# Fitting a helical minibinder to a bacterial glycosidase

The site on this bacterial glycosidase posed a mixed chemical problem. A helix displayed leucines beside positively charged side chains, while a nearby loop combined greasy groups with polar ones. Covering nonpolar surface generally favors association, but stripping water from a charge or an amide is costly unless a partner replaces it, and any binder here faced that trade.

Target sequence: MDVSPGEKLARFIFYNRQFSVMNRVVKFGAFIPPSNSDQISVYRISTLADGEVWAIGREYVETEKRRIKARADFLAQQVYENDLNVIPDTQPHELHANITPFPANKSERQSIARKLALLSDLVLMPTG

Starting binder, 73 residues: SEEERREAEAGLAELKRLKEKVVAAMRKHDSKRLDKLKAELKRLGAKTKDGEVKRQVSAAVESMGDYQEDQAQ

Predicted starting complex, target first:
Amino acid sequence: MDVSPGEKLARFIFYNRQFSVMNRVVKFGAFIPPSNSDQISVYRISTLADGEVWAIGREYVETEKRRIKARADFLAQQVYENDLNVIPDTQPHELHANITPFPANKSERQSIARKLALLSDLVLMPTG
Amino acid sequence: SEEERREAEAGLAELKRLKEKVVAAMRKHDSKRLDKLKAELKRLGAKTKDGEVKRQVSAAVESMGDYQEDQAQ
């Protein structure tokens, strides 16, 4: 079944250039697909406590060279308003989904990514 | 304090409301409305006492400027 517009999604962030701790904002780079892809990975988090979200990141998303630093939380509605879909894809995890299809045009990708970033909430990975 | 917490929460709620309007204006390519919303954000930033709200307003204004530059190219 389709992901409800009211459902909350998380996009994990690995690179300092994709967010600002000082300004507490997500930068659009967090929402740009890899160069040979039209999709980005997200997790459905409406049913999860904050610690459960981080546990998914640590177990299923992190690699030795790619450590999670933050995440962007947003609504599936924001995706649908950009004429994209949220498609469940239960590998590697039952709550994994892809946002697809991003247009191939760079300017259009950036426009969508800026809108998603602007409306998302930055959540920093707990230290300690 | 409780008053400071409530003021910060109110500022963040207003910021969220303005951001939603900004995205709607971006979708419609309404540059005049974007300019007006940028001014509204600046007024919120000037009015609020909370540093976090001020920083987030500044970041939103910068993001709008970057968007407008991208569209001009």
């Amino acid at each position: 079944m389709d992901v409800s517009p009211g459902e909350k999604l998380a996009r994990f962030i690995f690179y300092n250039r994709q967010f600002s701790v000082m300004n507490r904002v997500v930068k659009f780079g967090a929402f740009i697909p890899p160069s040979n892809s039209d999709q980005i990975s997200v997790y459905r988090i409406s049913t999860l406590a904050d610690g459960e979200v981080w546990a998914i990141g640590r177990e299923y998303v992190e690699t030795e060279k790619r450590r999670i630093k933050a995440r962007a939380d947003f609504l599936a509605q924001q995706v649908y308003e950009n004429d994209l879909n949220v498609i469940p894809d239960t590998q590697p995890h039952e709550l994994h989904a892809n946002i697809t299809p991003f247009p191939a045009n760079k300017s259009e990708r950036q426009s969508i990514a800026r809108k998603l970033a602007l409306l998302s909430d930055l959540v920093l990975m707990p230290t300690g | 304090s409780e008053e400071e917490r409530r003021e910060a929460e109110a500022g963040l709620a207003e910021l969220k409301r303005l951001k939603e309007k900004v995205v709607a204006a971006m979708r419609k390519h309404d540059s005049k409305r974007l300019d007006k919303l940028k001014a509204e954000l600046k007024r919120l930033g000037a009015k609020t006492k909370d540093g976090e709200v001020k920083r987030q307003v500044s970041a939103a204004v910068e993001s709008m400027g970057d968007y407008q530059e991208d569209q001009a190219q």

All structures and binding outcomes below came from a structure prediction model, and none was measured in an experiment.

At the start, binder helix 1 lay against target K115, L118 and L119, while helix 3 ran from the target loop spanning M22 to V25 over to target R114. Each mutant was made from the best design so far, called the incumbent, and compared with it. Edits always refer to binder residues.

## Mutant 1: K19I

K19I was predicted to bind far worse. In helix 1, K19 had rested against target L118, whereas the isoleucine mutant could not be placed reliably on the target. A branched side chain may have been a poor substitute for lysine's long, flexible one. The starting design remained the incumbent.

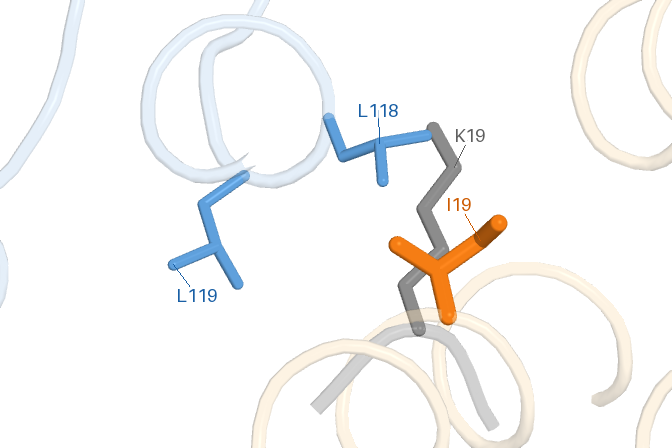
K19I beside target L118 and L119, with the old side chain in gray, the new one in orange and target residues in blue. Dashes in these pictures mark polar contacts in a single prediction; the text follows the consensus of the predictions, so the two can differ.

## Mutant 2: Q56M

Q56M was far superior by the score. Glutamine at this helix 3 position had only grazed target N23 and R24, but methionine packed against R24. Arginine has a hydrocarbon stem beneath its charged tip, and a flexible nonpolar side chain plausibly covered it better. This mutant became the incumbent.

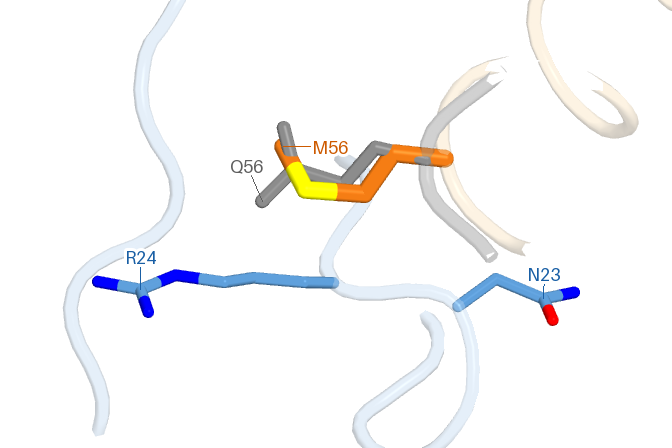
Q56M with target N23 and R24.

## Mutant 3: E20D

E20D was expected to hurt and was not kept. Both glutamate and the shorter aspartate made only glancing contact from helix 1 to target L119, so the contacts did not explain the loss. Aspartate's lower tendency to form helices may have contributed.

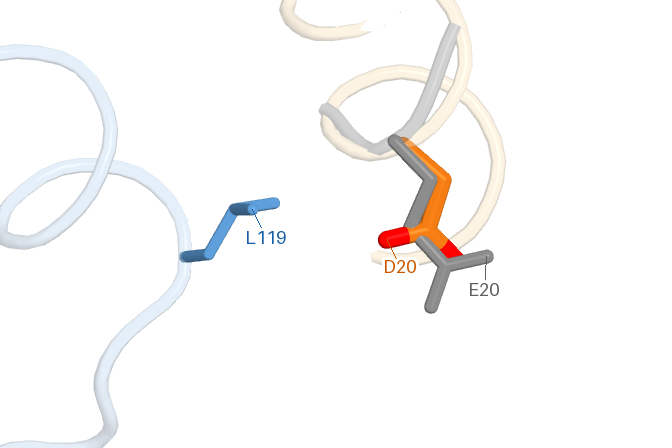
E20D near target L119.

## Mutant 4: E52Q

With E52Q, the design was predicted to bind better. E52, in helix 3, had packed against target R24 and formed a salt bridge with it. Glutamine kept the packing, gave up the bridge and hydrogen-bonded to the backbone of target M22. Unlike a carboxylate, its amide can donate a hydrogen bond, which may have been worth more here than the charge pair. The edit was carried forward with Q56M.

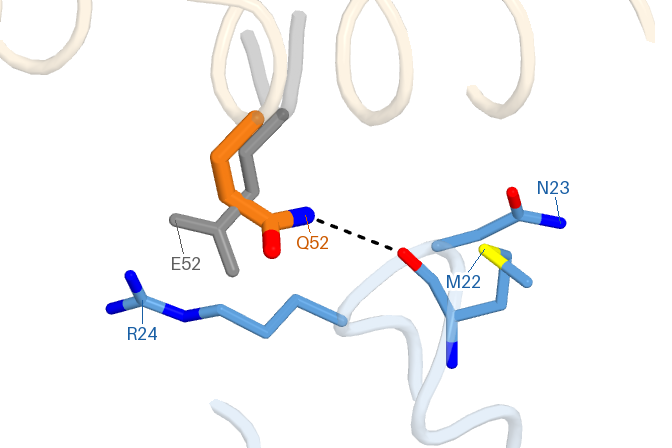
E52Q alongside target M22, N23 and R24.

## Mutant 5: K19F

K19F made the design far less likely to bind, by the model. In the incumbent, K19 both lay against target L118 and hydrogen-bonded to its backbone. Phenylalanine touched target R114, K115 and L118, but with the binder in a different pose. Its ring could not supply the hydrogen bond, which may have helped locate helix 1. The edit was dropped.

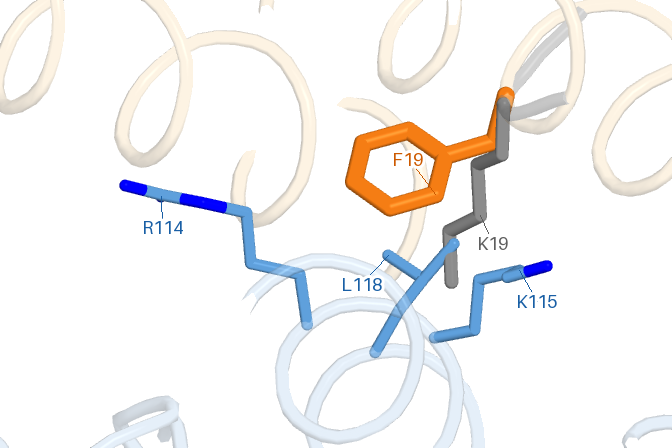
K19F with target R114, K115 and L118, the old binder superimposed on the new pose.

## Mutant 6: V23L

V23L was predicted to be severely damaging. From helix 1, V23 had nestled among target K115, L118 and L119, and with leucine the model found no trustworthy arrangement of the complex. The space may have been too tight for a longer side chain, so valine stayed.

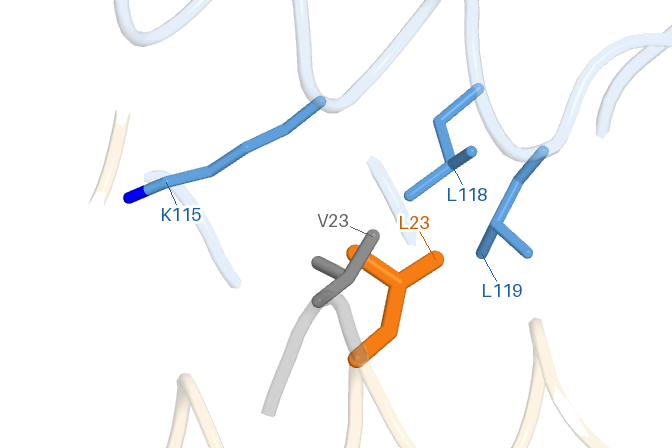
V23L with target K115, L118 and L119.

## Mutant 7: S58E+A59S

S58E+A59S was inferior by the score. Position 58 in helix 3 made no lasting target contact as either residue. A59 had touched target N23 and V25, whereas serine touched only V25. A hydroxyl may have suited that spot less than alanine's plain methyl, but the two edits were not tested separately. Neither was kept.

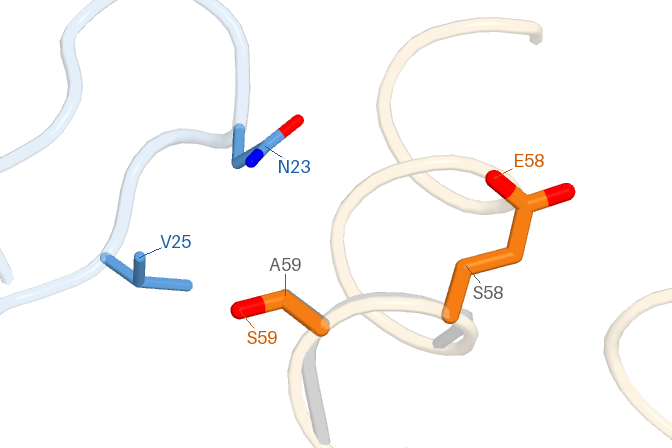
S58E+A59S with target N23 and V25.

## Mutant 8: E20L+Y67W

E20L+Y67W was predicted to be advantageous. In the incumbent, E20 rested against target L119, and leucine preserved that contact with a better-matched, nonpolar side chain. In helix 3, Y67 had leaned on target R114 and K115. Tryptophan kept R114, lost K115, and gained packing and a hydrogen bond with target S111, presumably through its ring NH. Either edit or both could have produced the gain, and both entered the incumbent.

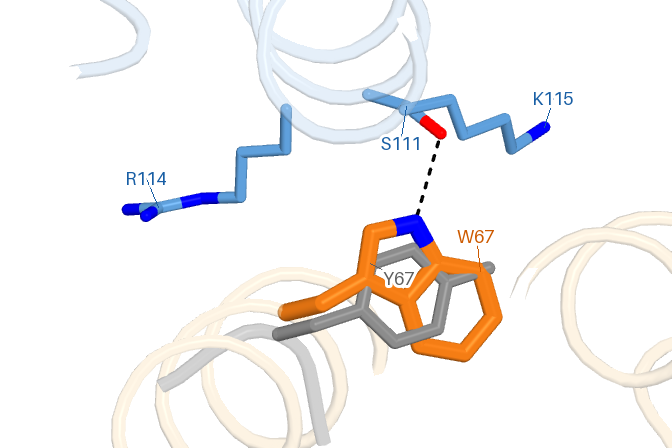
Y67W with target S111, R114 and K115.

## Mutant 9: E69A

E69A was predicted to be tolerated, leaving the outcome about the same. Neither side chain at this helix 3 position engaged the target consistently, which probably explained why removing the charge mattered little. The incumbent retained E69.

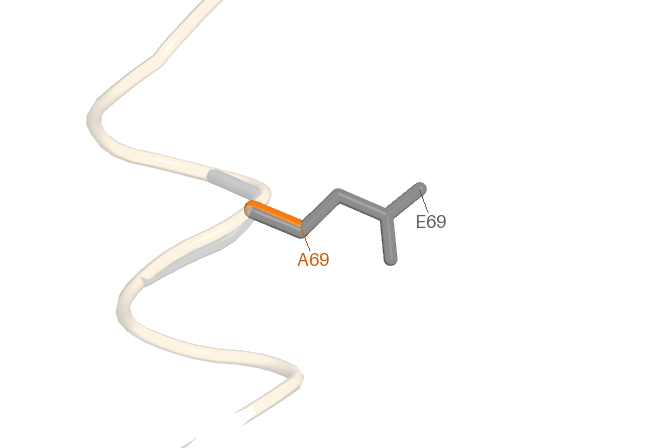
E69A, with no target residue near enough to be drawn.

## Mutant 10: R55E+D66L

R55E+D66L was expected to hurt greatly. R55 had lain against target M22 and hydrogen-bonded to its backbone, while glutamate, unable to donate that bond, touched target N23 instead. D66 had formed a salt bridge with target R114, which leucine merely brushed. Helix 3 thus lost polar links to both the loop and the helix of the target, although each edit's share of the harm was unknown. Both were discarded.

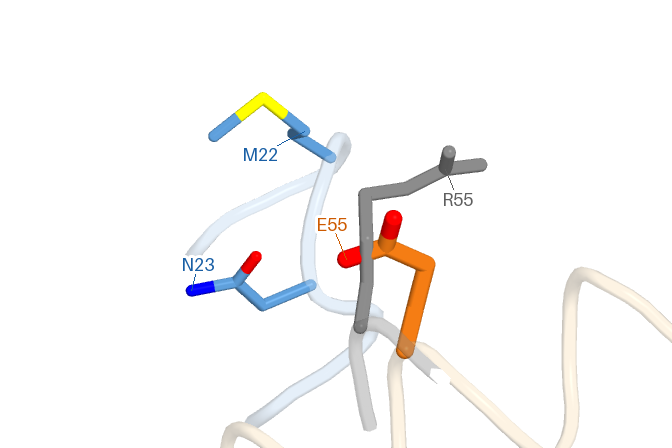
R55E beside target M22 and N23.

## Mutant 11: K19M

The K19M mutant was far inferior by the score. Methionine preserved the packing against target L118 but lost the backbone hydrogen bond. Other contacts shifted too: binder V22 left L118, binder M26 reached it, and binder R55 picked up target N23. Because methionine resembles lysine in shape, the result suggested that the charged amino group was the important feature. K19 was retained.

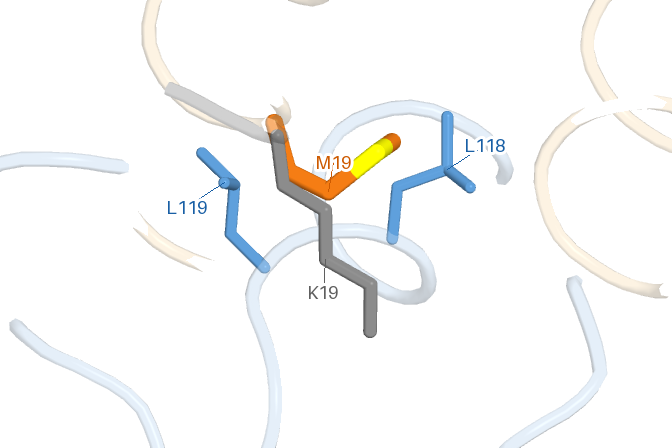
K19M with target L118 and L119.

## Mutant 12: K19F

K19F, now on the incumbent carrying L20 and W67, was predicted to bind far worse. Where lysine had packed and hydrogen-bonded at target L118, phenylalanine left the binder without a reliable placement. The intervening edits apparently had not made lysine dispensable, and the incumbent stood.

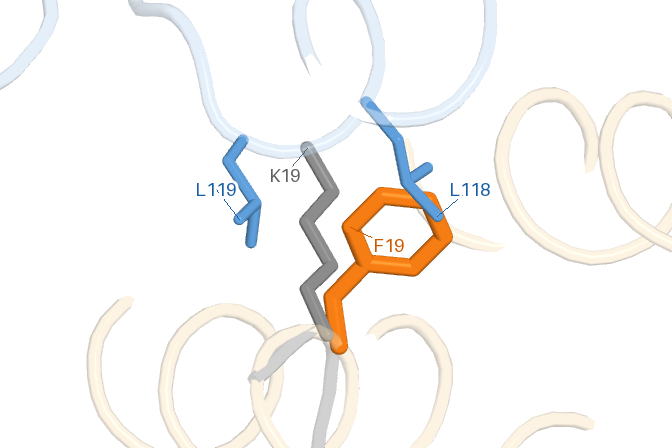
K19F near target L118 and L119, the mutant superimposed on the earlier design's pose.

## Mutant 13: V23I

By the model, V23I was less likely to bind. Valine in this incumbent contacted target K115 and L119, and isoleucine added L118. Reaching another residue need not improve a fit, and the extra carbon may instead have crowded the interface. The edit was not adopted.

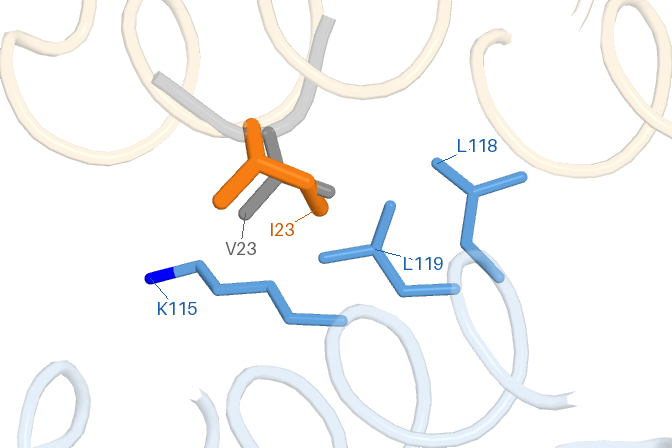
V23I among target K115, L118 and L119.

## Mutant 14: V23M

V23M was predicted to be very damaging and was set aside. Methionine touched target K115 and L119 just as valine had, so the contacts alone gave no explanation. Leucine, isoleucine and methionine are all larger than valine, however, which suggested a size limit. Isoleucine may have suffered least because it shares valine's branching near the backbone.

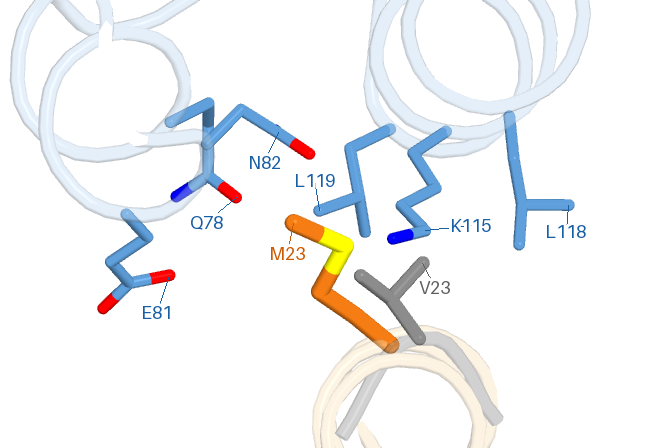
V23M with target Q78, E81, N82, K115, L118 and L119.

## Mutant 15: M26E

M26E left the design much less likely to bind, by the model. M26, in helix 1, had lain against target K115, and the glutamate mutant yielded no dependable complex. An acid might seem a natural partner for lysine, but methionine was probably covering the hydrocarbon stem, where a charge would be costly to bury. The incumbent kept M26.

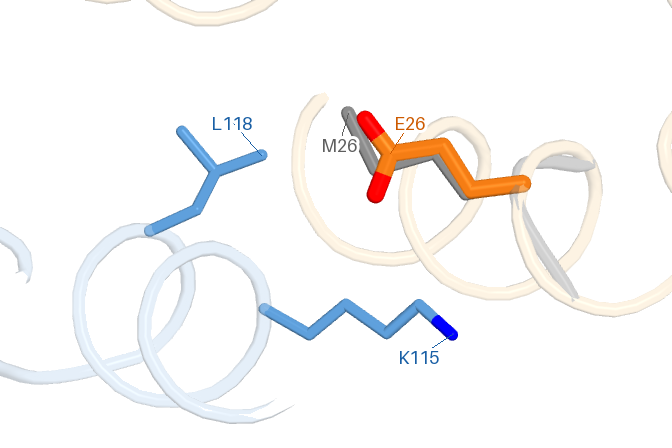
M26E near target K115 and L118, the mutant superimposed on the earlier design's pose.

## Mutant 16: Q52Y

Q52Y was predicted to bind worse. Tyrosine still packed against target R24 but lacked glutamine's hydrogen bond to the backbone of target M22, while binder R55 gained contact with target N23. Glutamate had lacked the same bond, supporting the inference that the amide was what suited this position. Q52 stayed.

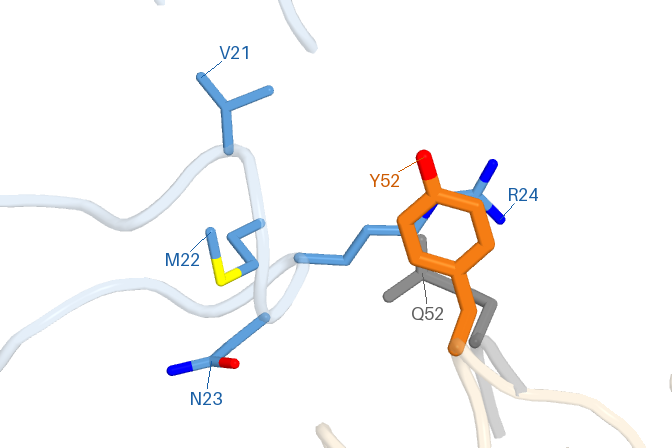
Q52Y with target V21, M22, N23 and R24.

## The final design

The best design overall was mutant 8, carrying E20L+E52Q+Q56M+Y67W. It was predicted to bind far better than the start, and its interface was modelled with confidence.

Final sequence: SEEERREAEAGLAELKRLKLKVVAAMRKHDSKRLDKLKAELKRLGAKTKDGQVKRMVSAAVESMGDWQEDQAQ

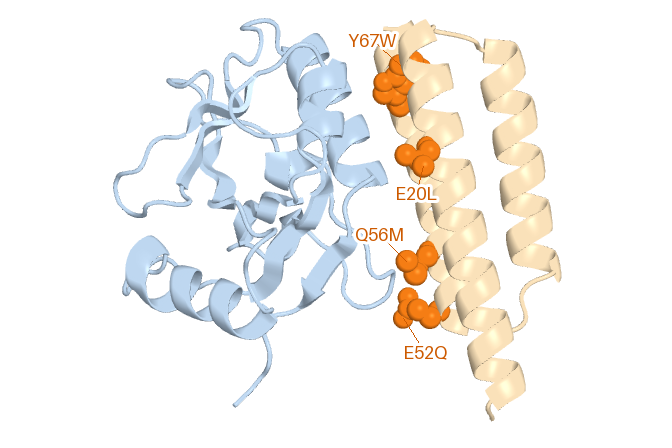
The whole final complex, with the target in pale blue, the binder in pale orange and side chains that differ from the start as orange spheres.

## What this target wants from a binder

On binder helix 1, the predictions favored lysine at 19, which packed against target L118 and bonded to its backbone. They also favored compact valine at 23, against target K115 and L119, and methionine over glutamate at 26, against K115. Binder L20 and V22 covered the target leucines, and binder R27 paired with target E81, though L20 arrived only in a double edit and the other two were never varied.

On helix 3, the predictions favored glutamine at 52, bonding to the backbone of target M22, and methionine at 56, against target R24. Support for the rest came only from paired edits: arginine at 55 for that same backbone, small alanine at 59 against target V25, aspartate at 66 for target R114, and tryptophan at 67 against target S111 and R114. Binder D70, untested, also formed a salt bridge with R114.

The changes to avoid, by these predictions, were nonpolar replacements at 19, larger side chains at 23, aspartate at 20, glutamate at 26 and loss of the amide at 52. The target's positive charges did not always call for acids, since beside its R24 and K115 the model preferred uncharged partners at binder positions 52 and 26.